The target is a SpoVT-AbrB domain-containing protein from Archaea, and the binder is a 63-residue minibinder.

Target sequence: MQNQQKTVEPLAKFHASVNIKGQLVVPVKDREVFGLKRGDILEIIVRSFDVINGKIHIKKRAYILVRLSSKGLITIPEEVRRELGISPGDTVEVLLVGFHKFDELVTEKGKQIAKLIQANTHMRLITSEEEKTIIEKSRTYYV
Starting binder sequence: MKKEKVSYSVLIIKYPNGKVTATSYGPFDEKELEEHFKEVEKLAKKLKKIGAEVILKVWETEV

Structure prediction before any mutation:
Amino acid sequence: MQNQQKTVEPLAKFHASVNIKGQLVVPVKDREVFGLKRGDILEIIVRSFDVINGKIHIKKRAYILVRLSSKGLITIPEEVRRELGISPGDTVEVLLVGFHKFDELVTEKGKQIAKLIQANTHMRLITSEEEKTIIEKSRTYYV
Amino acid sequence: MKKEKVSYSVLIIKYPNGKVTATSYGPFDEKELEEHFKEVEKLAKKLKKIGAEVILKVWETEV
């Protein structure tokens, strides 16, 4: 493993529209590739952006933990939507940077993660440098 | 409370027939993650002999 090629990258990146309830769909392909199911907790970065001359220009970034529903939806908290400046119908860019399986969250080790989720009642806006640090905690090994 | 770091992984196997499987692991402390890497390397050697592609994605979180 240590001698294999590794890439520092988010687990996935996708675009999704936010509905009136602040929800968006995690694409089926990503849910299938990672085995994501109801009750799993996702660590994501949500980017608001503009498209100028066919290019994405990131406006703001937020790091949040969200629970996946049975319909493959996650909810961006209203406070987060307000700070990012996103409204129903807007498209956001989402980086998946980690996840926690529901079955593991009920174990002894997983209870600490559950406490983190509860203590993390506040999302935070992050800088591009903070985003880089978060993404650097995610690695892909082509074994 | 002081934060600890734990790691998780997902092992993605793409078989020659096009089937893709994903298995999630964790949380791991540092020692458990090292052992996990060794197990994945052993499994990957066997899977590569049958033409499978093996990808391991790993991430850390603070608790």

Every structure and every effect on binding described here is computed, not measured, and should be read as a prediction. Each trial is compared with the parent, the best design so far, and an edit enters the parent only when predicted binding improves.

Trial 1 makes the edit E4K. In the parent, E4 sits in the loop near the start of the binder and makes only slight contact with the target's Q112. Predicted binding is reduced by a large margin. With K4 in place, the modelled complex no longer settles into one reliable arrangement. The edit reverses a charge, but so faint a contact does not explain so large a loss.

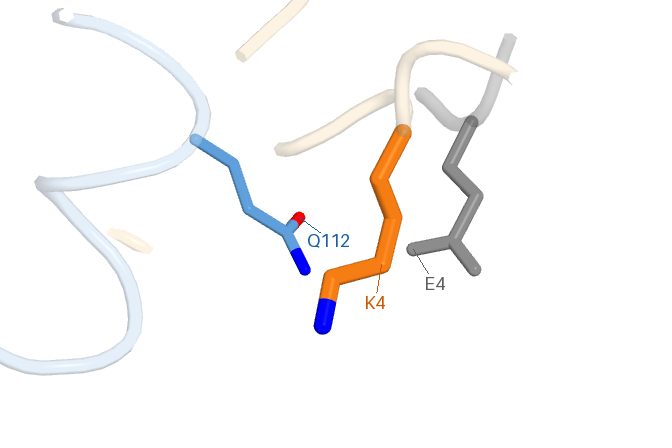
The E4K edit laid onto the parent's pose, with the old side chain in gray, the new one in orange and the target's Q112 in blue. Here and below, any dashes link polar atoms that lie close in one sampled model; only those that persist from model to model count as bonds in the text.

Trial 2 makes the edit I12W. I12 lies on the binder's first strand, with its side chain against the target's V33. Predicted binding is reduced. W12 only grazes V33, while nearby the binder's P27 gains the target's I113, T61 gains I117, and V63 lets go of I113. A likely reason is size: the bulky indole seems not to fit where isoleucine rests snugly.

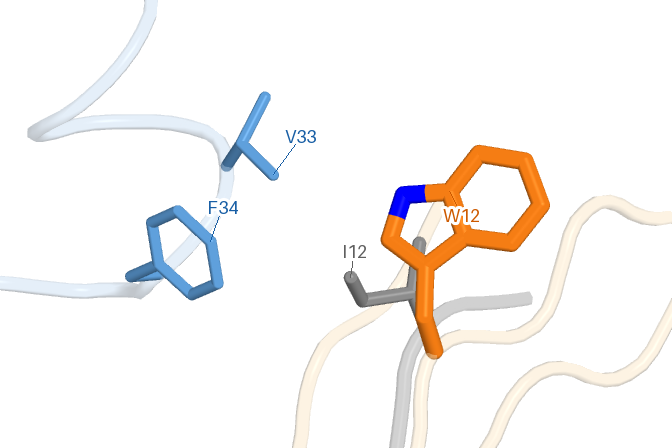
The I12W edit beside the target's V33 and F34.

Trial 3 makes the edit E41K. On the binder's first helix, E41 lies against the target's M1 and its side chain hydrogen-bonds to the M1 backbone. Predicted binding is unchanged. K41 gives up both contacts for glancing ones with Q2, Q4 and V143, and elsewhere the salt bridge from the binder's E32 to the target's K109 disappears. The helix edge apparently tolerates either charge here, so the bond to M1 seems dispensable.

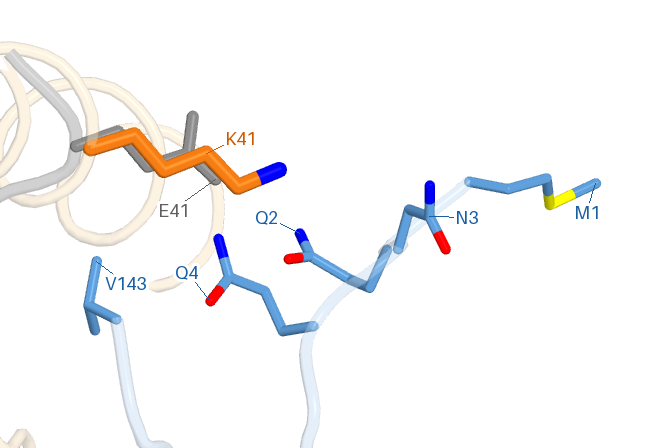
The E41K edit near the target's M1, Q2, N3, Q4 and V143.

Trial 4 makes the edit E62S. E62, in the loop at the binder's C-terminal end, forms a salt bridge with the target's K137. Predicted binding falls far below the parent's, and the modelled complex loses any dependable placement. Serine is short and uncharged, so it probably leaves K137 without an adequate partner.

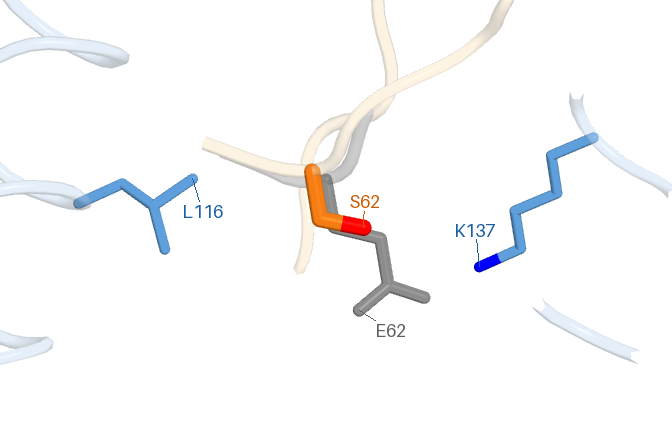
The E62S edit laid onto the parent's pose, with the target's L116 and K137.

Trial 5 combines two edits, A22V and V40A. A22, on the binder's second strand, touches the target's F34; V40, on the first helix, rests against M1. Together they leave predicted binding reduced. V22 reaches both V33 and F34, whereas A40 has only a faint contact with V143. The smaller alanine may cost useful contact at M1, but the trial cannot separate the two edits.

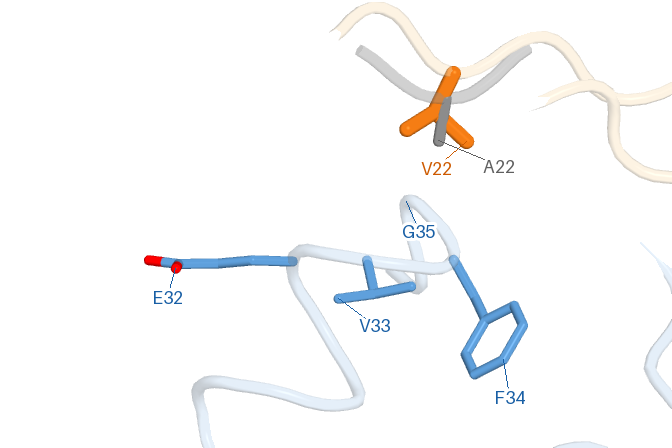
The A22V edit beside the target's E32, V33, F34 and G35.

Trial 6 makes the edit W59I. W59 is on the binder's third strand, where its broad side chain covers the target's L11, G98, F99 and S138 and hydrogen-bonds to the F99 backbone. The result is a large reduction in predicted binding, with no reliable arrangement of the two chains. Isoleucine is greasy but much smaller and lacks the indole's hydrogen-bonding group, so it probably cannot cover the same patch.

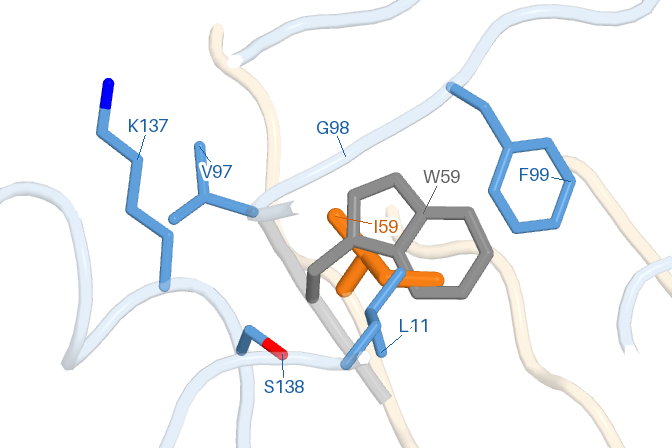
The W59I edit among the target's L11, V97, G98, F99, K137 and S138.

Trial 7 makes the edit V58I. Next to W59 on the third strand, V58 pairs backbone to backbone with the target's R139 and places its side chain on Y141. Predicted binding is unchanged. I58 keeps both contacts, although the binder's E32 loses its salt bridge to K109 and V54 its contact with V143. One extra carbon on a similar branched, nonpolar side chain is a mild change, which probably explains the even result.

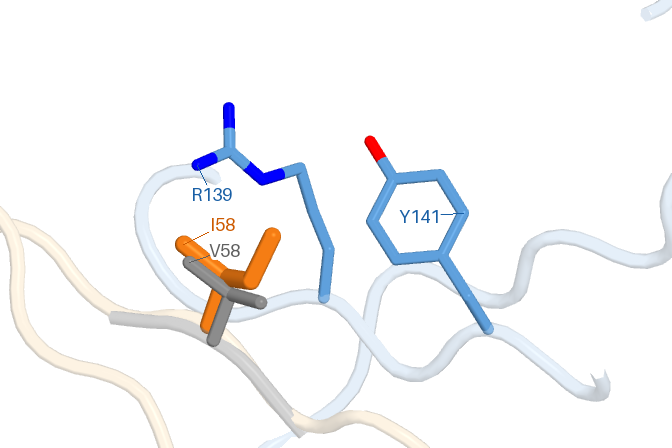
The V58I edit beside the target's R139 and Y141.

Trial 8 makes the edit S24P. S24 is on the binder's second strand and touches the target's K101. Predicted binding is improved, and P24 enters the parent. Proline touches K101 just as serine did, while W59 loses its hydrogen bond to the F99 backbone and E62 its salt bridge to K137. The listed contacts therefore do not account for the gain; proline's stiffer, nonpolar ring may help, but that is only a guess.

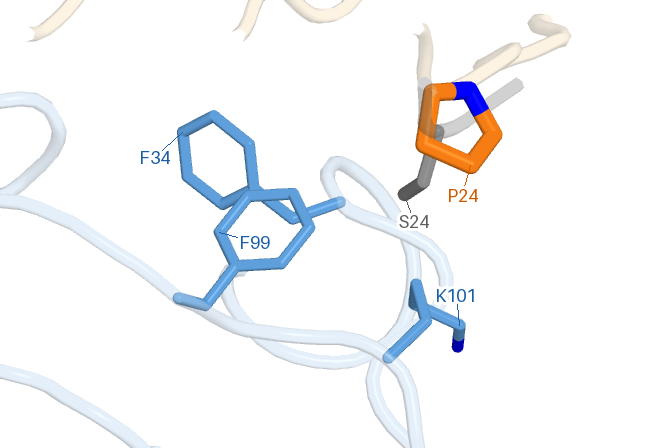
The S24P edit near the target's F34, F99 and K101.

Trial 9 combines V6I and A22T. V6, in the binder's N-terminal loop, has no steady contact with the target, and A22 lies against F34. Predicted binding is unchanged. I6 now reaches the target's I113, and T22 touches V33 and F34 while its side chain hydrogen-bonds to the V33 backbone. W59 and E62 also recover the polar contacts they had lost, but V10 loses F99. The added contacts bring no net predicted benefit, and the pair hides what each edit does alone.

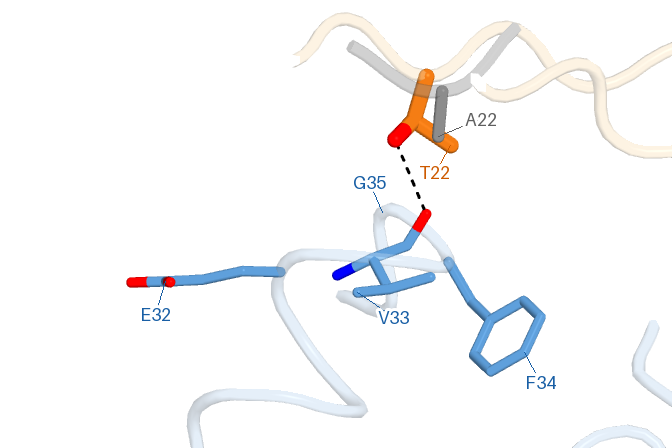
The A22T edit beside the target's E32, V33, F34 and G35.

Trial 10 makes the edit L56I. L56 is on the third strand, pairing backbone to backbone with the target's Y141 and resting its side chain on M1. Predicted binding is reduced by a large margin. Yet I56 keeps both contacts and even adds side-chain contact with Y141. The interface contacts do not explain this loss; the two side chains differ only in shape, so the position may be sensitive to where the branch falls.

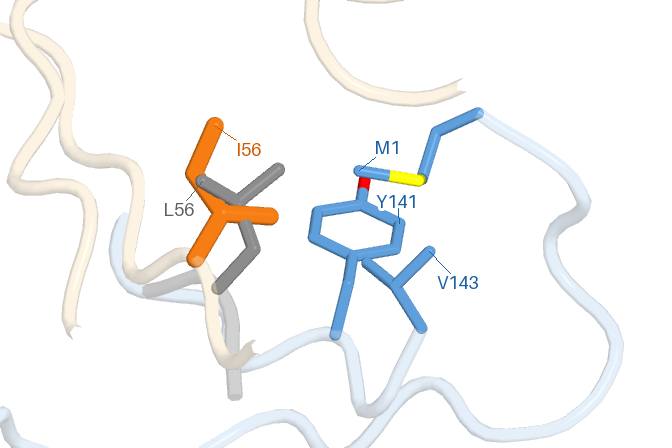
The L56I edit beside the target's M1, Y141 and V143.

Trial 11 makes the edit W59V. In the current parent, W59 still covers the target's L11, G98, F99 and S138, now without the hydrogen bond to F99. Predicted binding drops by a large margin, and again no trustworthy arrangement emerges. Valine is smaller still than the isoleucine of trial 6, so the likely reason is the same: too little surface to replace the aromatic rings.

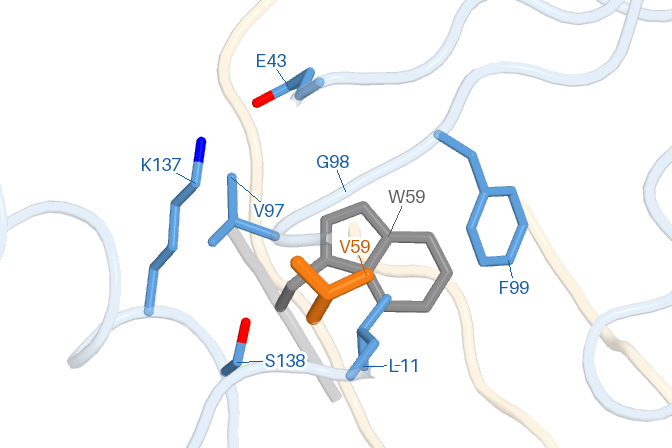
The W59V edit among the target's L11, E43, V97, G98, F99, K137 and S138.

Trial 12 makes the edit F37L. F37, on the binder's first helix, lies against the target's M1 and Y141. Predicted binding is reduced strongly. L37 keeps M1 but lets go of Y141; the binder's L56 picks up Y141, and E62 regains its salt bridge to K137, without making up the difference. The flat aromatic ring probably suits the tyrosine better than leucine does.

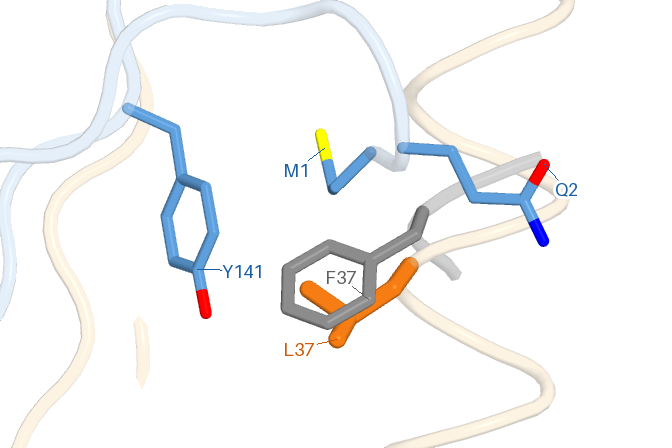
The F37L edit near the target's M1, Q2 and Y141.

Trial 13 makes the edit V40I. V40, one turn along the same helix, rests on the target's M1. Predicted binding is unchanged. I40 stays on M1, I12 gains contact with F34, and E62 regains its salt bridge to K137. The slightly larger nonpolar side chain seems to do the same job as valine.

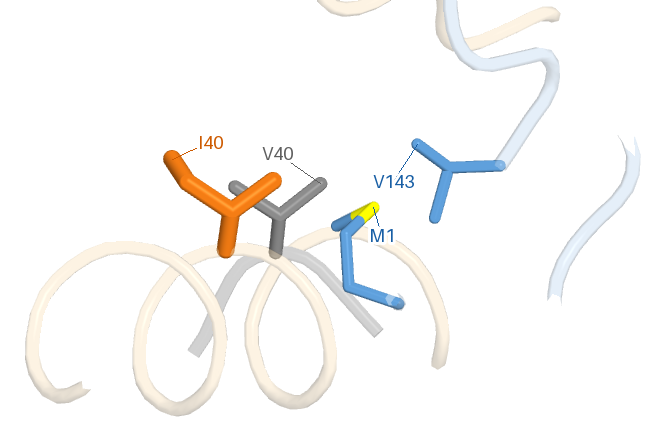
The V40I edit beside the target's M1 and V143.

Trial 14 makes the edit E60D. E60, near the end of the third strand, pairs backbone to backbone with the target's K137 and lies against its side chain. Predicted binding is improved, and D60 joins P24 in the parent. D60 keeps both contacts and adds a salt bridge with the target's R139, while V58 also comes to rest on R139. V40 loses M1. The new charge pairing is a plausible source of the gain: the shorter acid appears better placed for R139.

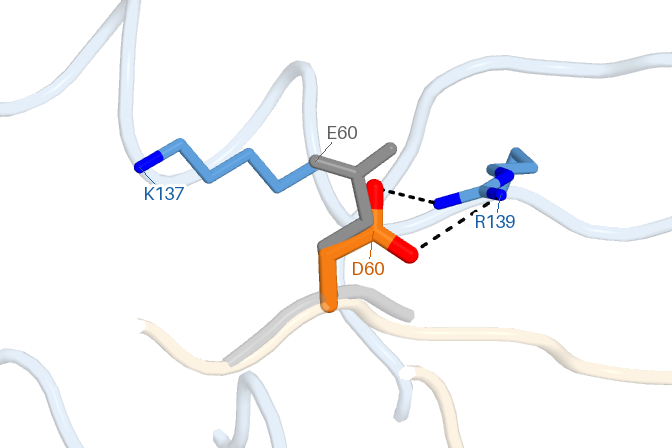
The E60D edit beside the target's K137 and R139.

Trial 15 combines I12M and T61N. I12 now touches the target's F34, and T61, in the loop after the third strand, hydrogen-bonds to E43 and lies against E43 and H100. Together they leave predicted binding reduced by a large margin. M12 moves to V33, N61 keeps only H100, and contacts from the binder's Y8 to H100 and V10 to F99 vanish. Losing the polar link to E43 may contribute, but the two edits cannot be told apart.

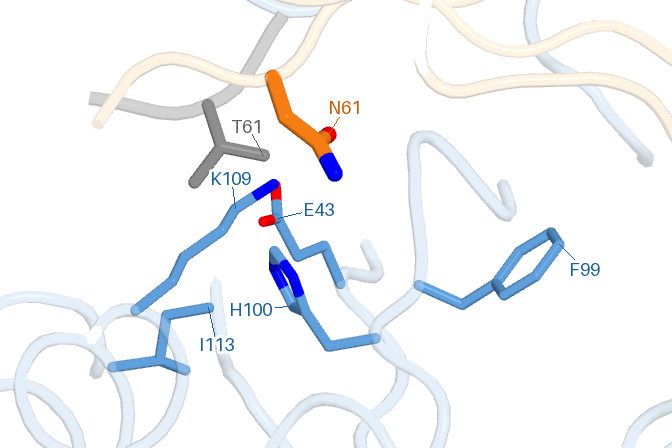
The T61N edit near the target's E43, F99, H100, K109 and I113.

Trial 16 combines A22G and E62N. A22 rests on the target's F34, and E62 in this parent makes only slight contact with K137. Predicted binding is improved, and both edits enter the parent. G22 merely brushes V33. N62 hydrogen-bonds to E43 through its backbone and to E43 and K137 through its side chain, and it also touches Y63 and I134. Asparagine's polar amide can serve both an acidic and a basic neighbour, a likely help, though the share due to G22 is unknown.

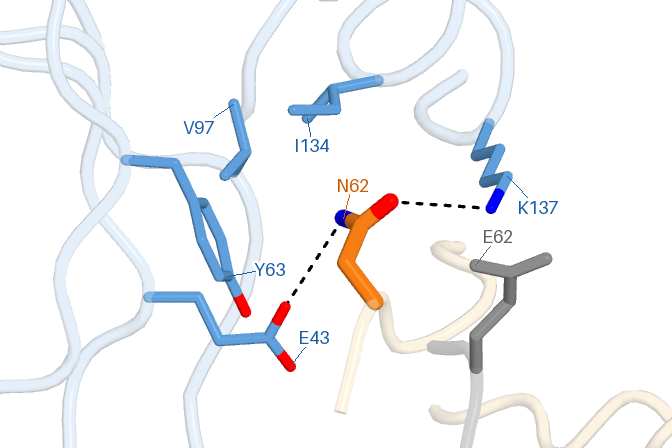
The E62N edit, with the old binder laid onto the new pose, among the target's E43, Y63, V97, I134 and K137.

Trial 17 makes the edit V58T. V58 pairs with the R139 backbone and has its side chain on R139 and Y141. Predicted binding is reduced. T58 keeps the backbone pairing and Y141 but not the side-chain contact with R139, and V40 loses M1. Threonine is close to valine in size but polar, so the position probably prefers a fully nonpolar side chain.

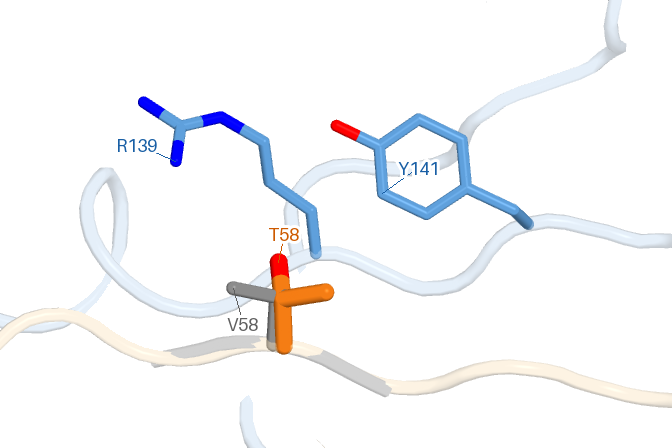
The V58T edit beside the target's R139 and Y141.

Trial 18 combines K57R and D60E. K57, on the third strand, forms a salt bridge with the target's E9, hydrogen-bonds to T140 and lies against L11, F34 and T140; D60 holds its salt bridge with R139. Predicted binding is reduced. R57 gains hydrogen bonds to the backbone of P10 and L11 but gives up F34, and E60 loses R139. The lost charge pairing is a reasonable suspect, yet arginine's part cannot be excluded.

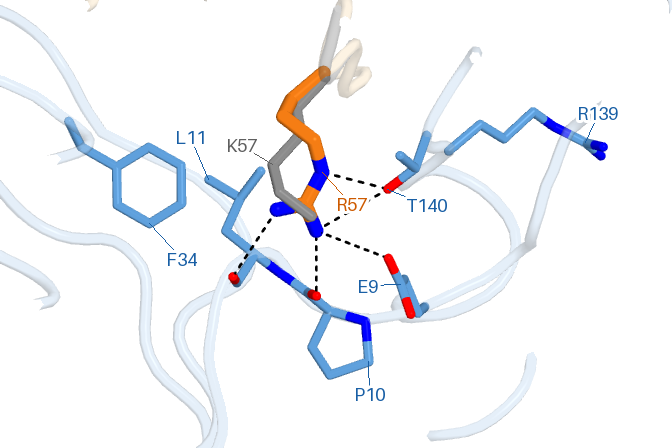
The K57R edit among the target's E9, P10, L11, F34, R139 and T140.

Trial 19 makes the edit L56D. L56 pairs backbone to backbone with the target's Y141. Predicted binding is reduced by a large margin. D56 has no steady contact with the target, the whole binder shifts in the model, and V40 and E41 both lose M1. A charged side chain is probably a poor substitute for an oily one here.

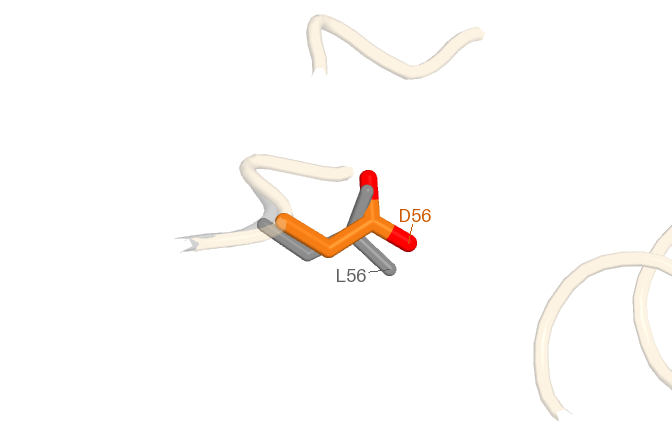
The L56D edit, with the old binder laid onto the new pose and no target residue close enough to be drawn.

The best design overall is the parent left after trial 16, carrying A22G, S24P, E60D and E62N. Its predicted binding is improved by a large margin over the starting design.

Final binder sequence: MKKEKVSYSVLIIKYPNGKVTGTPYGPFDEKELEEHFKEVEKLAKKLKKIGAEVILKVWDTNV

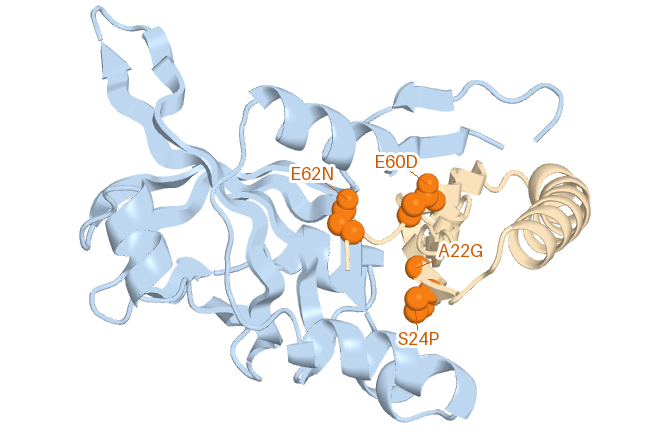
The whole final complex, with the target in pale blue, the binder in pale orange and the side chains that differ from the start as orange spheres.

The predictions favor a binder whose third strand pairs with the target's final strand, from K137 to V143, and whose side chains meet distinct needs along it. Position 59 wants tryptophan over L11, G98, F99 and S138; neither smaller aliphatic tried there holds up. Position 58 accepts valine or isoleucine, but not the more polar threonine. Position 56 favors leucine: both isoleucine and aspartate cost heavily, the first for reasons the contacts leave open. Position 60 favors aspartate, which can pair with R139, although its reversal was tried only alongside K57R. Lysine at 57 is well supplied with contacts, but no trial tests it alone.

Around this strand, phenylalanine at 37 suits M1 and Y141 better than leucine. At 62, asparagine can engage E43 and K137, whereas serine fails; asparagine's gain came together with glycine at 22, so the credit stays shared. Proline at 24 is favored without a clear contact to explain it. Isoleucine at 12 is preferred to tryptophan, and probably to methionine, which was tried only with T61N. Positions 40 and 41 are more forgiving: isoleucine at 40 and lysine at 41 change little.

What to avoid, on these predictions, is shrinking the aromatic residues at 59 and 37, placing a charge at 56, reversing the charge at 4, or leaving K137 facing a short side chain such as serine at 62. Extra contacts alone are no guarantee of a gain, as the V6I and A22T pair shows.